Scientist: How does a nanobody cover a helical surface where nonpolar side chains sit among charged ones that are costly to strip of water? The target is an FCD domain-containing protein from Clostridium.

Target: MNLYEMTKNEVLEMEYNKLNKQMQEIWNQQLKNPNGWTKTKFERVIAEHKVAIMDAIWTGKIIDDKVLNDYSDIQERFKKEIGENKNIKYKF

Starting nanobody: QVQLVESGGGSAQPGGSLRLSCAVSGSDFYAGIVGWFRQAPGKQRELVARINLFTGSTNYADSVKGRFTISRDNGWNTVYLQSNSLKPEDSAVYYCNVYLILPGNLGIGSYWGQGTQVTVSS

Co-folded model of the target and the binder:
């Protein structure tokens, strides 16, 4: 399944399932207040997901609303750039 | 402050090659997308090639497929456009555009370079 087809929670669950049992336990203990490695991992997973969605939009993929609703900043940016900037062709 | 510097432009003969570089500095980032755009006089600035810095996935305009290759270095600080089999119609100012996911609130930053001229003689 492509990242741009997954919700934020689905991506986080996928990454959690890749962890060994010790790291899964740490992840679960830190869900609401992550620090150190867990914070960096969590942020990197979200950043990767955001980039995957943006890349998919620019390459002409249709993104389900349930995925886009996780990231209003992505929706806002693409509306502005695709709909309002006529001097630059952002899509192939 | 994020800064972009394009380089590697210049003159080429038809069939020649140039390697364009886009160096990103001034901030850490988690992930990004880099696009190379070009603009010839009197024409719209258009996307030529795009790379997802995390996955390495690439896309190209039909006009450059098989001739241009976008790539990145191991540190993700520099993106290249290897432009082979150059034609006079490739003459343009080439710009890099980056979208970065920034530390902190994971916000999206969007930045343009100043451009580098490519001139292919006719």
């Amino acid at each position: 399944m492509n990242l741009y087809e997954m919700t934020k929670n689905e991506v986080l669950e996928m990454e959690y399932n890749k962890l060994n049992k010790q790291m899964q336990e740490i992840w679960n203990q830190q869900l609401k207040n992550p620090n150190g490695w867990t914070k960096t991992k969590f942020e990197r997973v979200i950043a990767e997901h955001k980039v995957a969605i943006m890349d998919a939009i620019w390459t002409g993929k249709i993104i389900d609303d349930k995925v886009l609703n996780d990231y209003s900043d992505i929706q806002e940016r693409f509306k502005k750039e695709i709909g309002e900037n006529k001097n630059i062709k952002y899509k192939f | 402050q994020v800064q972009l510097v394009e380089s590697g432009g210049g003159s080429a003969q038809p069939g020649g090659s140039l390697r364009l570089s886009c160096a990103v500095s001034g901030s850490d980032f988690y992930a990004g997308i880099v696009g190379w755009f070009r603009q010839a006089p009197g024409k719209q600035r258009e996307l030529v090639a795009r790379i997802n810095l995390f996955t390495g996935s690439t896309n190209y305009a039909d006009s450059v497929k098989g001739r241009f290759t976008i790539s990145r270095d191991n540190g993700w600080n520099t993106v290249y456009l290897q432009s082979n089999s150059l034609k006079p119609e490739d003459s343009a100012v080439y710009y890099c555009n980056v979208y970065l996911i920034l530390p902190g609130n994971l916000g999206i930053g969007s930045y343009w370079g100043q451009g580098t001229q490519v001139t292919v003689s006719s």

Colleague: Every structure and outcome here is a prediction, not a measurement. Substitutions are always in the binder, and numbering is sequential rather than by antibody convention.

Scientist: I33 contacts target V51, M54, D55 and W58, and I101 target A47 and V51. How do I33→R and I101→W affect binding?

Colleague: Very negatively, by prediction. No reliable complex emerges; perhaps charge and bulk fit poorly around target V51.

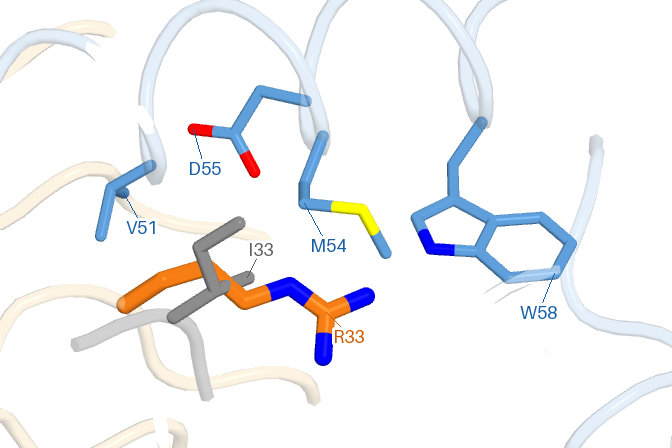
I33→R, old side chain gray and new orange, with target V51, M54, D55 and W58 in blue. These views use one predicted model apiece and draw its polar contacts as dashes; the text counts only contacts that most of the models share.

Scientist: S110 in CDR3 grazes target R77 and E81. After S110→E, how well does the nanobody bind?

Colleague: Better, as modelled, so this becomes the baseline. E110 forms a salt bridge with target R77, apparently outweighing some lost framework contacts.

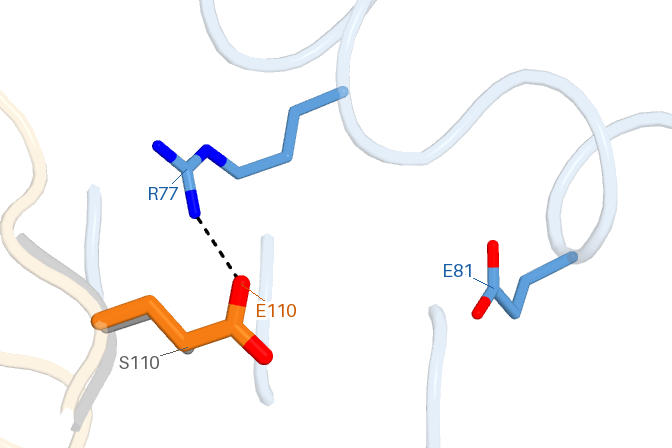
S110→E beside target R77 and E81.

Scientist: In CDR2, N52 skims target V51 and D55, and F54 meets target E48. Do N52→R and F54→Y make the binder less effective?

Colleague: No, predicted binding is similar. R52 pairs with target E48 and D55, but looser packing at Y54 and I101 may offset that.

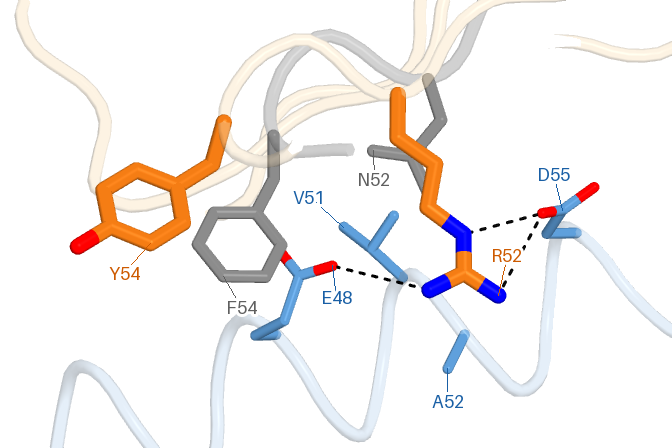
N52→R and F54→Y with target E48, V51 and D55.

Scientist: In CDR1, A31 touches target A47 and V51, while I33 lies between target V51 and W58. What is the impact of A31→P and I33→L?

Colleague: Positive, by prediction, and both enter the baseline. L33 keeps target V51, M54 and D55, while binder F37 picks up target W58. P31 makes little contact and may stiffen the loop.

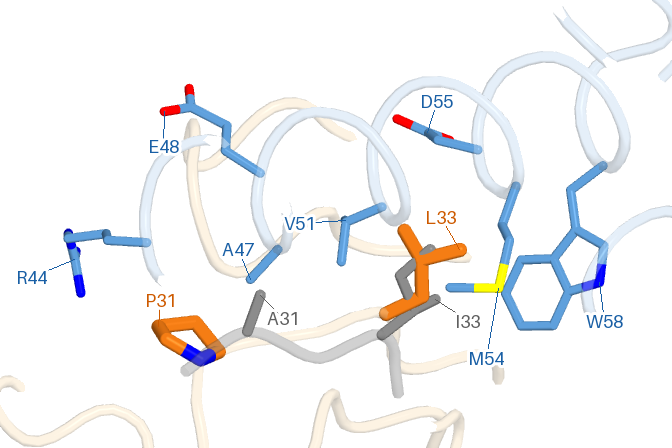
A31→P and I33→L with target A47, V51, M54, D55 and W58.

Scientist: G32 just reaches target V51. How is binding after G32→W?

Colleague: Predicted to be far weaker. W32 takes target V51, M54 and D55 away from binder L33, suggesting that it crowds out a useful neighbor.

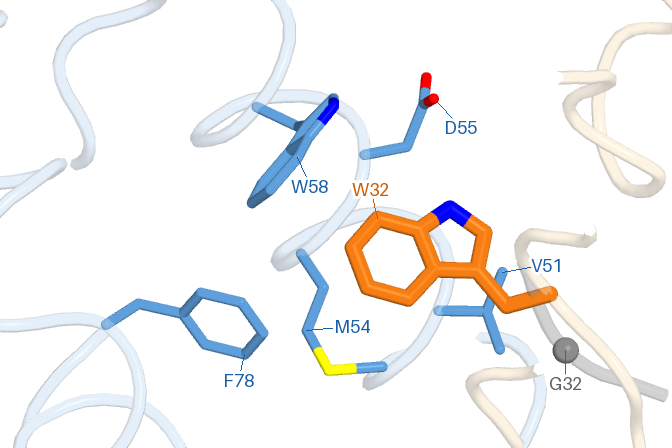
G32→W with target V51, M54, D55, W58 and F78.

Scientist: Y30 hydrogen-bonds to target E43 and rests against target R44 and A47. Does Y30→W weaken binding?

Colleague: No, it is expected to bind about equally. W30 preserves those contacts and adds target T40, so either hydrogen-bonding aromatic seems suitable.

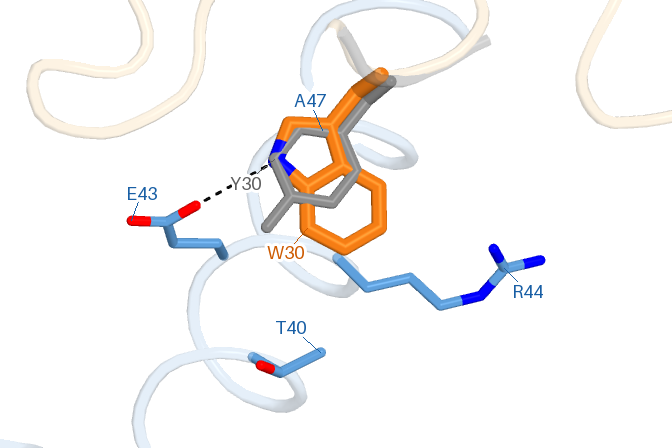
Y30→W with target T40, E43, R44 and A47.

Scientist: L33 covers target V51, M54 and D55; Y99, target W58 and F78; I101, target A47 and V51. P103 grazes target E43. What do L33→H, Y99→Q, I101→L and P103→I do?

Colleague: They lower predicted binding. H33 hydrogen-bonds to target D55 but leaves target M54, and Q99 loses target F78. Reduced nonpolar packing may be the cost.

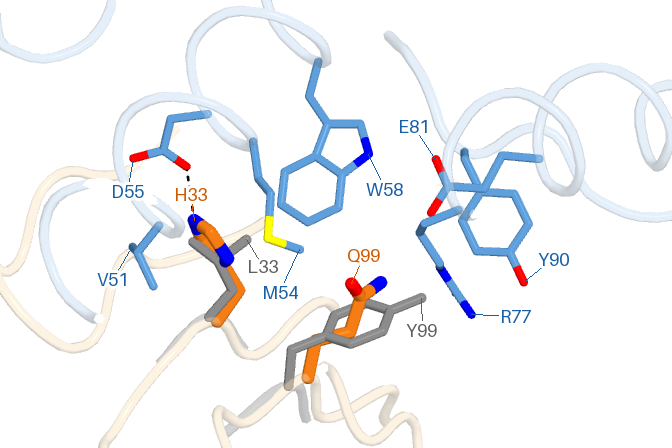
L33→H and Y99→Q with target V51, M54, D55 and W58.

Scientist: G35 lightly touches target W58, as P103 does target E43. How does a candidate with G35→N and P103→L bind?

Colleague: About as well, as modelled. Both positions stay peripheral, and hydrogen bonds gained and lost elsewhere may cancel.

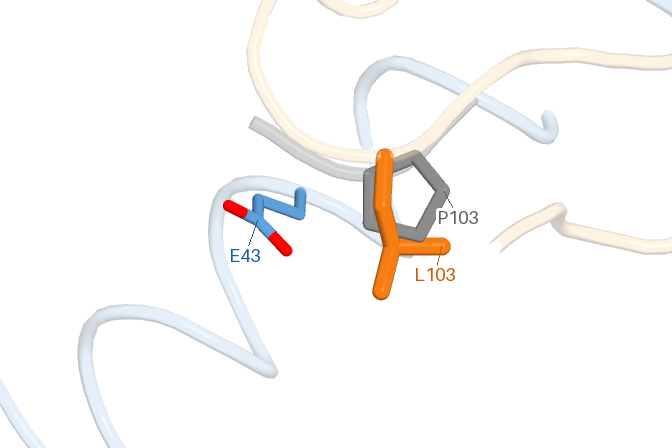
P103→L beside target E43.

Scientist: Y30 bonds to target E43, F54 spans target R44 to V51, Y99 meets target W58 and F78, and I108 contacts target M54, D73, I74 and R77. Do Y30→F, F54→W, Y99→P and I108→D impair binding?

Colleague: Yes, severely in the prediction. The binder shifts, and F30 and D108 lack stable contacts. Removing a hydroxyl and charging a packed position could both contribute.

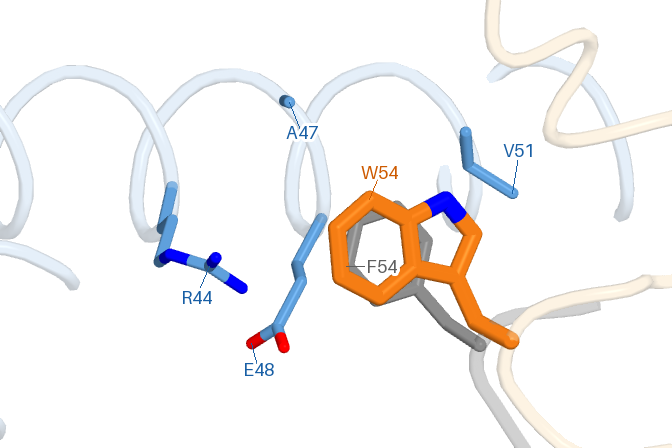
F54→W with target R44, A47, E48 and V51.

Scientist: Y30 lies along target E43, R44 and A47, and N59 touches target F92. What is the effect of Y30→N and N59→W?

Colleague: Negative, by prediction. W59 meets target T59 instead, and N30 retains only target A47, probably being too short to replace the ring.

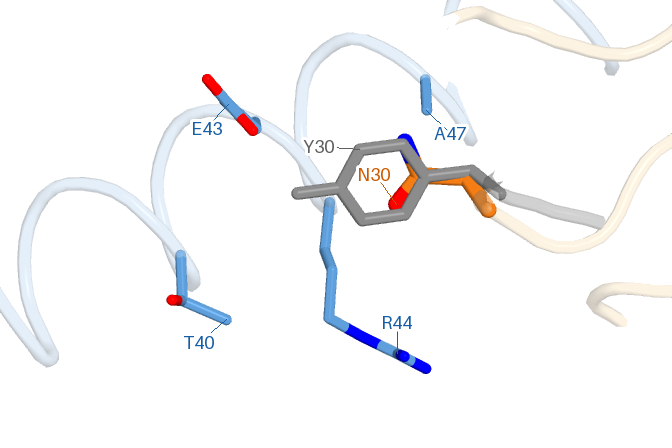
Y30→N with target E43, R44 and A47.

Scientist: G32, L33 and I101 all border target V51, and Y99 meets target W58 and F78. How is binding after G32→N, L33→V, Y99→M and I101→P?

Colleague: Expected to be much poorer, with no dependable arrangement to inspect. Losing glycine and adding proline might distort both loops.

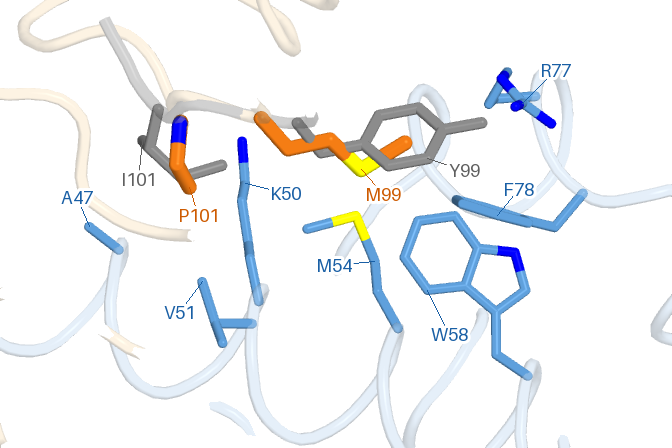
Y99→M and I101→P with target A47, V51, W58 and F78.

Scientist: Given those same contacts for G32 and Y99, do G32→Y and Y99→Q make the binder less effective?

Colleague: Yes, far less, as computed. Q99 loses target F78, and Y32 only skims target V51. The contacts hardly explain so large a drop.

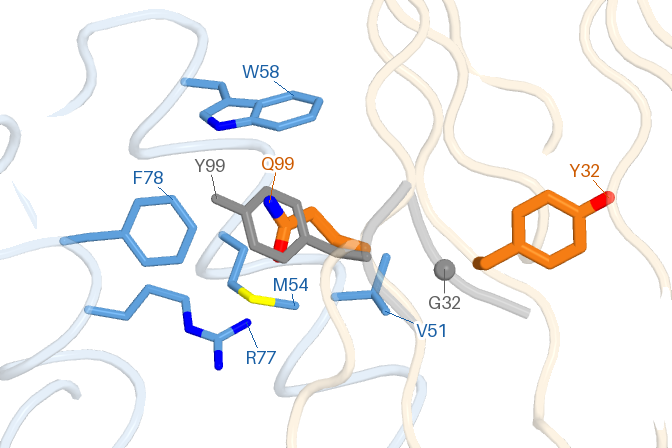
G32→Y and Y99→Q with target V51, W58 and F78.

Scientist: F29 has no lasting contact, F54 covers target R44, A47, E48 and V51, Y99 meets target W58 and F78, and P103 grazes target E43. How do F29→Y, F54→L, Y99→E and P103→K affect binding?

Colleague: Favorably, by prediction, and all join the baseline. E99 hydrogen-bonds to target W58 and forms a salt bridge with target R77. L54 keeps target E48 and V51, while Y29 and K103 make little or no contact. Neutral glutamine at 99 makes neither bond, so charge may matter, though no candidate isolates it.

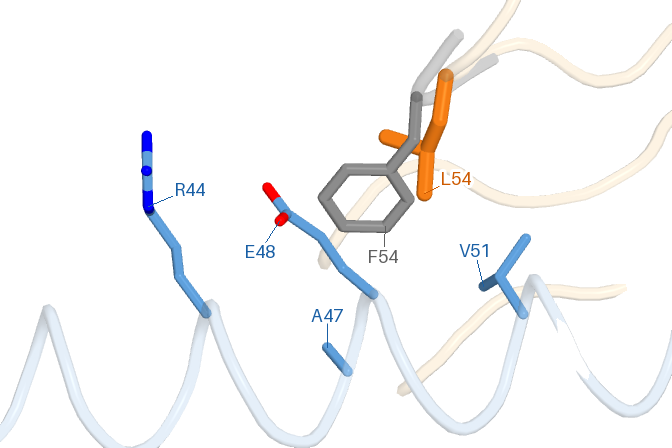
F54→L with target R44, A47, E48 and V51.

Scientist: L54 now touches target E48 and V51, and G104 skims target E43. How well does it bind with L54→I and G104→R?

Colleague: Much as before, as modelled. I54 supplies apparently equivalent packing, and R104 finds no steady partner.

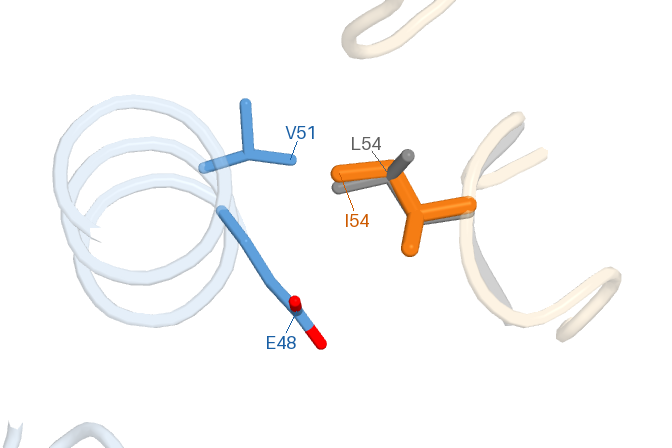
L54→I beside target E48 and V51.

Scientist: G32 grazes target V51, and G107 target K50 and D73. Do G32→L and G107→L weaken binding?

Colleague: Yes, the predicted loss is large. L107 meets target D73, but L32 holds nothing and binder E99 loses target W58. The loops may need glycine's small size or flexibility.

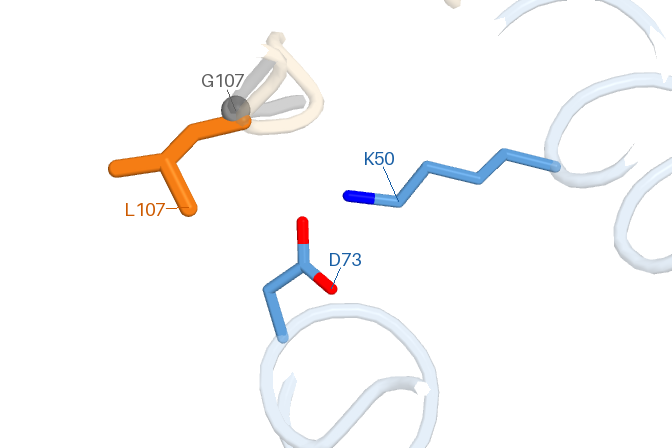
G107→L beside target K50 and D73.

Scientist: N52 hydrogen-bonds to target D55, I101 contacts target A47 and K50, and G32 and G104 skim target V51 and E43, respectively. What is the impact of G32→Y, N52→F, I101→E and G104→H?

Colleague: Strongly negative, by prediction, leaving no trustworthy complex. Besides the lost glycines, phenylalanine cannot supply that hydrogen bond, and E101 might bury a charge.

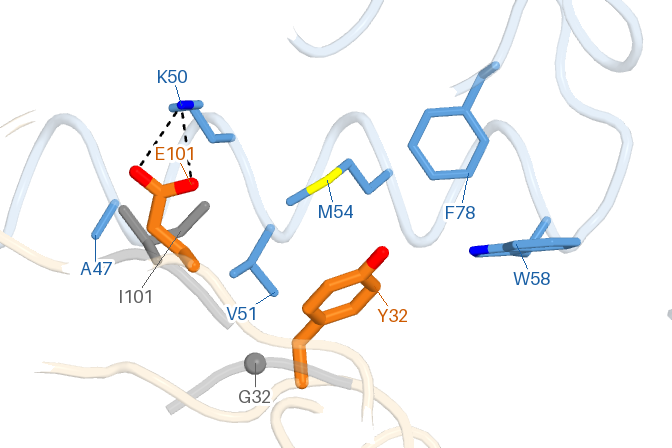
I101→E and G32→Y with target A47, K50 and V51.

Scientist: L33 covers target V51, M54 and D55, and L106 target E43 and I46. R50 pairs with target D55, and E110 with target R77. How is binding after L33→Y, R50→H, L106→V and E110→K?

Colleague: Predicted to be far worse. V106 keeps its contacts, but Y33 loses target V51 and D55, and both salt bridges disappear. K110 sits near target R77, probably repelling it.

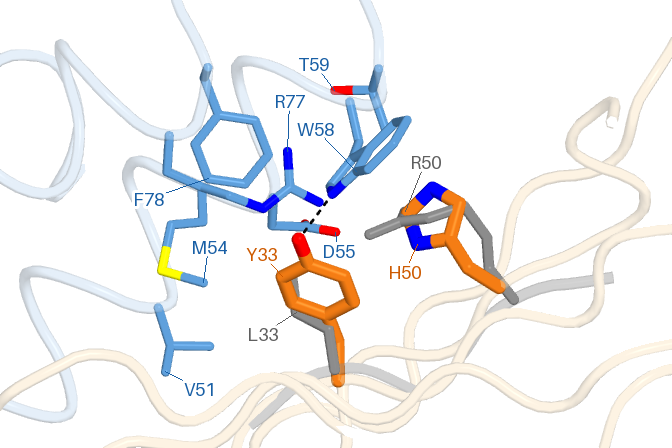
L33→Y and R50→H with target V51, M54, D55 and W58.

Scientist: G32 borders target V51, and L54 meets target E48 and V51. Do G32→L and L54→F impair binding?

Colleague: Yes, greatly, as computed. L32 has no stable contact, and F54 keeps only target E48. Earlier baselines accommodate F54, so the lost glycine is the likelier cause.

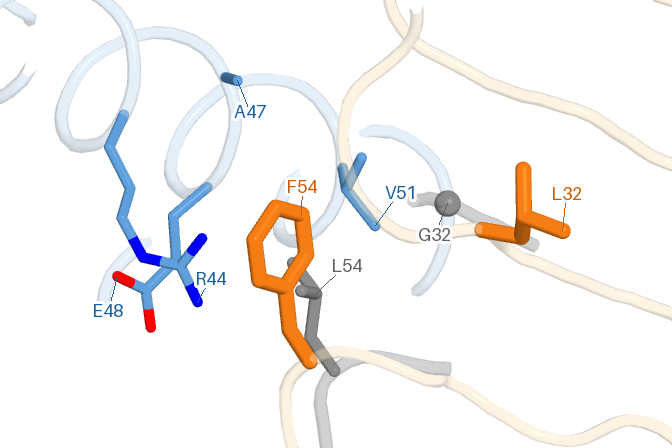
L54→F and G32→L with target E48 and V51.

Scientist: S57 in CDR2 makes no consistent target contact. What effect does S57→T have?

Colleague: Negligible, by prediction. T57 also stays unengaged, which probably explains it.

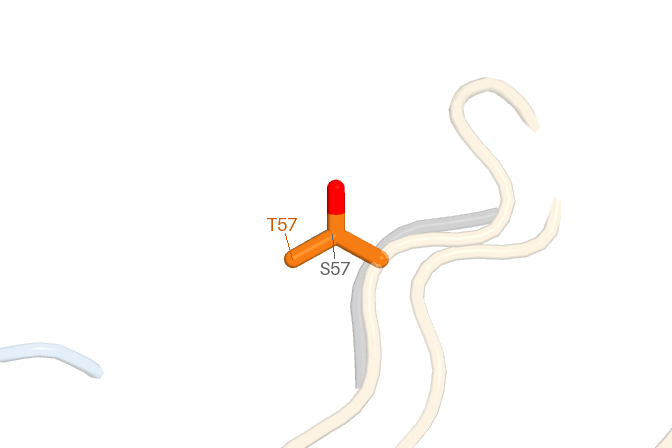
S57→T, with no target residue near enough to draw.

Scientist: Which design is best overall?

Colleague: The baseline carrying F29→Y, A31→P, I33→L, F54→L, Y99→E, P103→K and S110→E. Its interface is confidently modelled, and it is predicted to bind far better than the start.

Final nanobody: QVQLVESGGGSAQPGGSLRLSCAVSGSDYYPGLVGWFRQAPGKQRELVARINLLTGSTNYADSVKGRFTISRDNGWNTVYLQSNSLKPEDSAVYYCNVELILKGNLGIGEYWGQGTQVTVSS

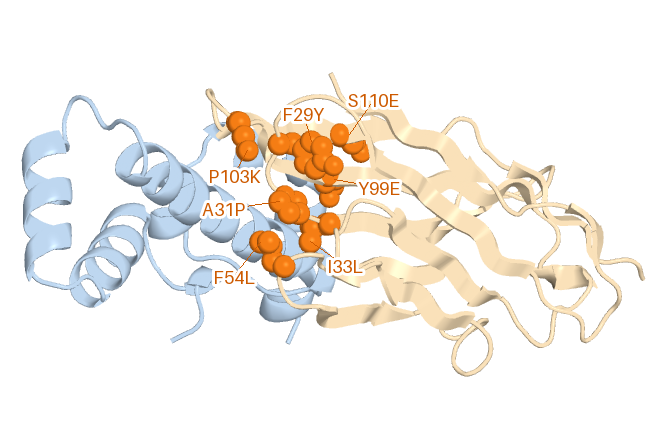
The final complex, target pale blue and binder pale orange, with changed side chains as orange spheres.

Scientist: What does this target want from a binder?

Colleague: The predictions favor aliphatic packing bordered by matched polar groups. Binder L33 and L54 cover the area around target V51, I101 and L106 follow the same helix, and I108 reaches target M54 and I74. Position 30 suits an aromatic that can hydrogen-bond to target E43, while binder R50 and N52 complement target D55. Target R77 favors acidic partners, with direct support for E110 and suggestive support for E99.

They also favor keeping G32: every candidate replacing it fares far worse, though only tryptophan is tried alone. On the weaker evidence of combined substitutions, they argue against charge at 33, 101 or 108, large aromatics at 33 or 101, and a positive side chain at 110.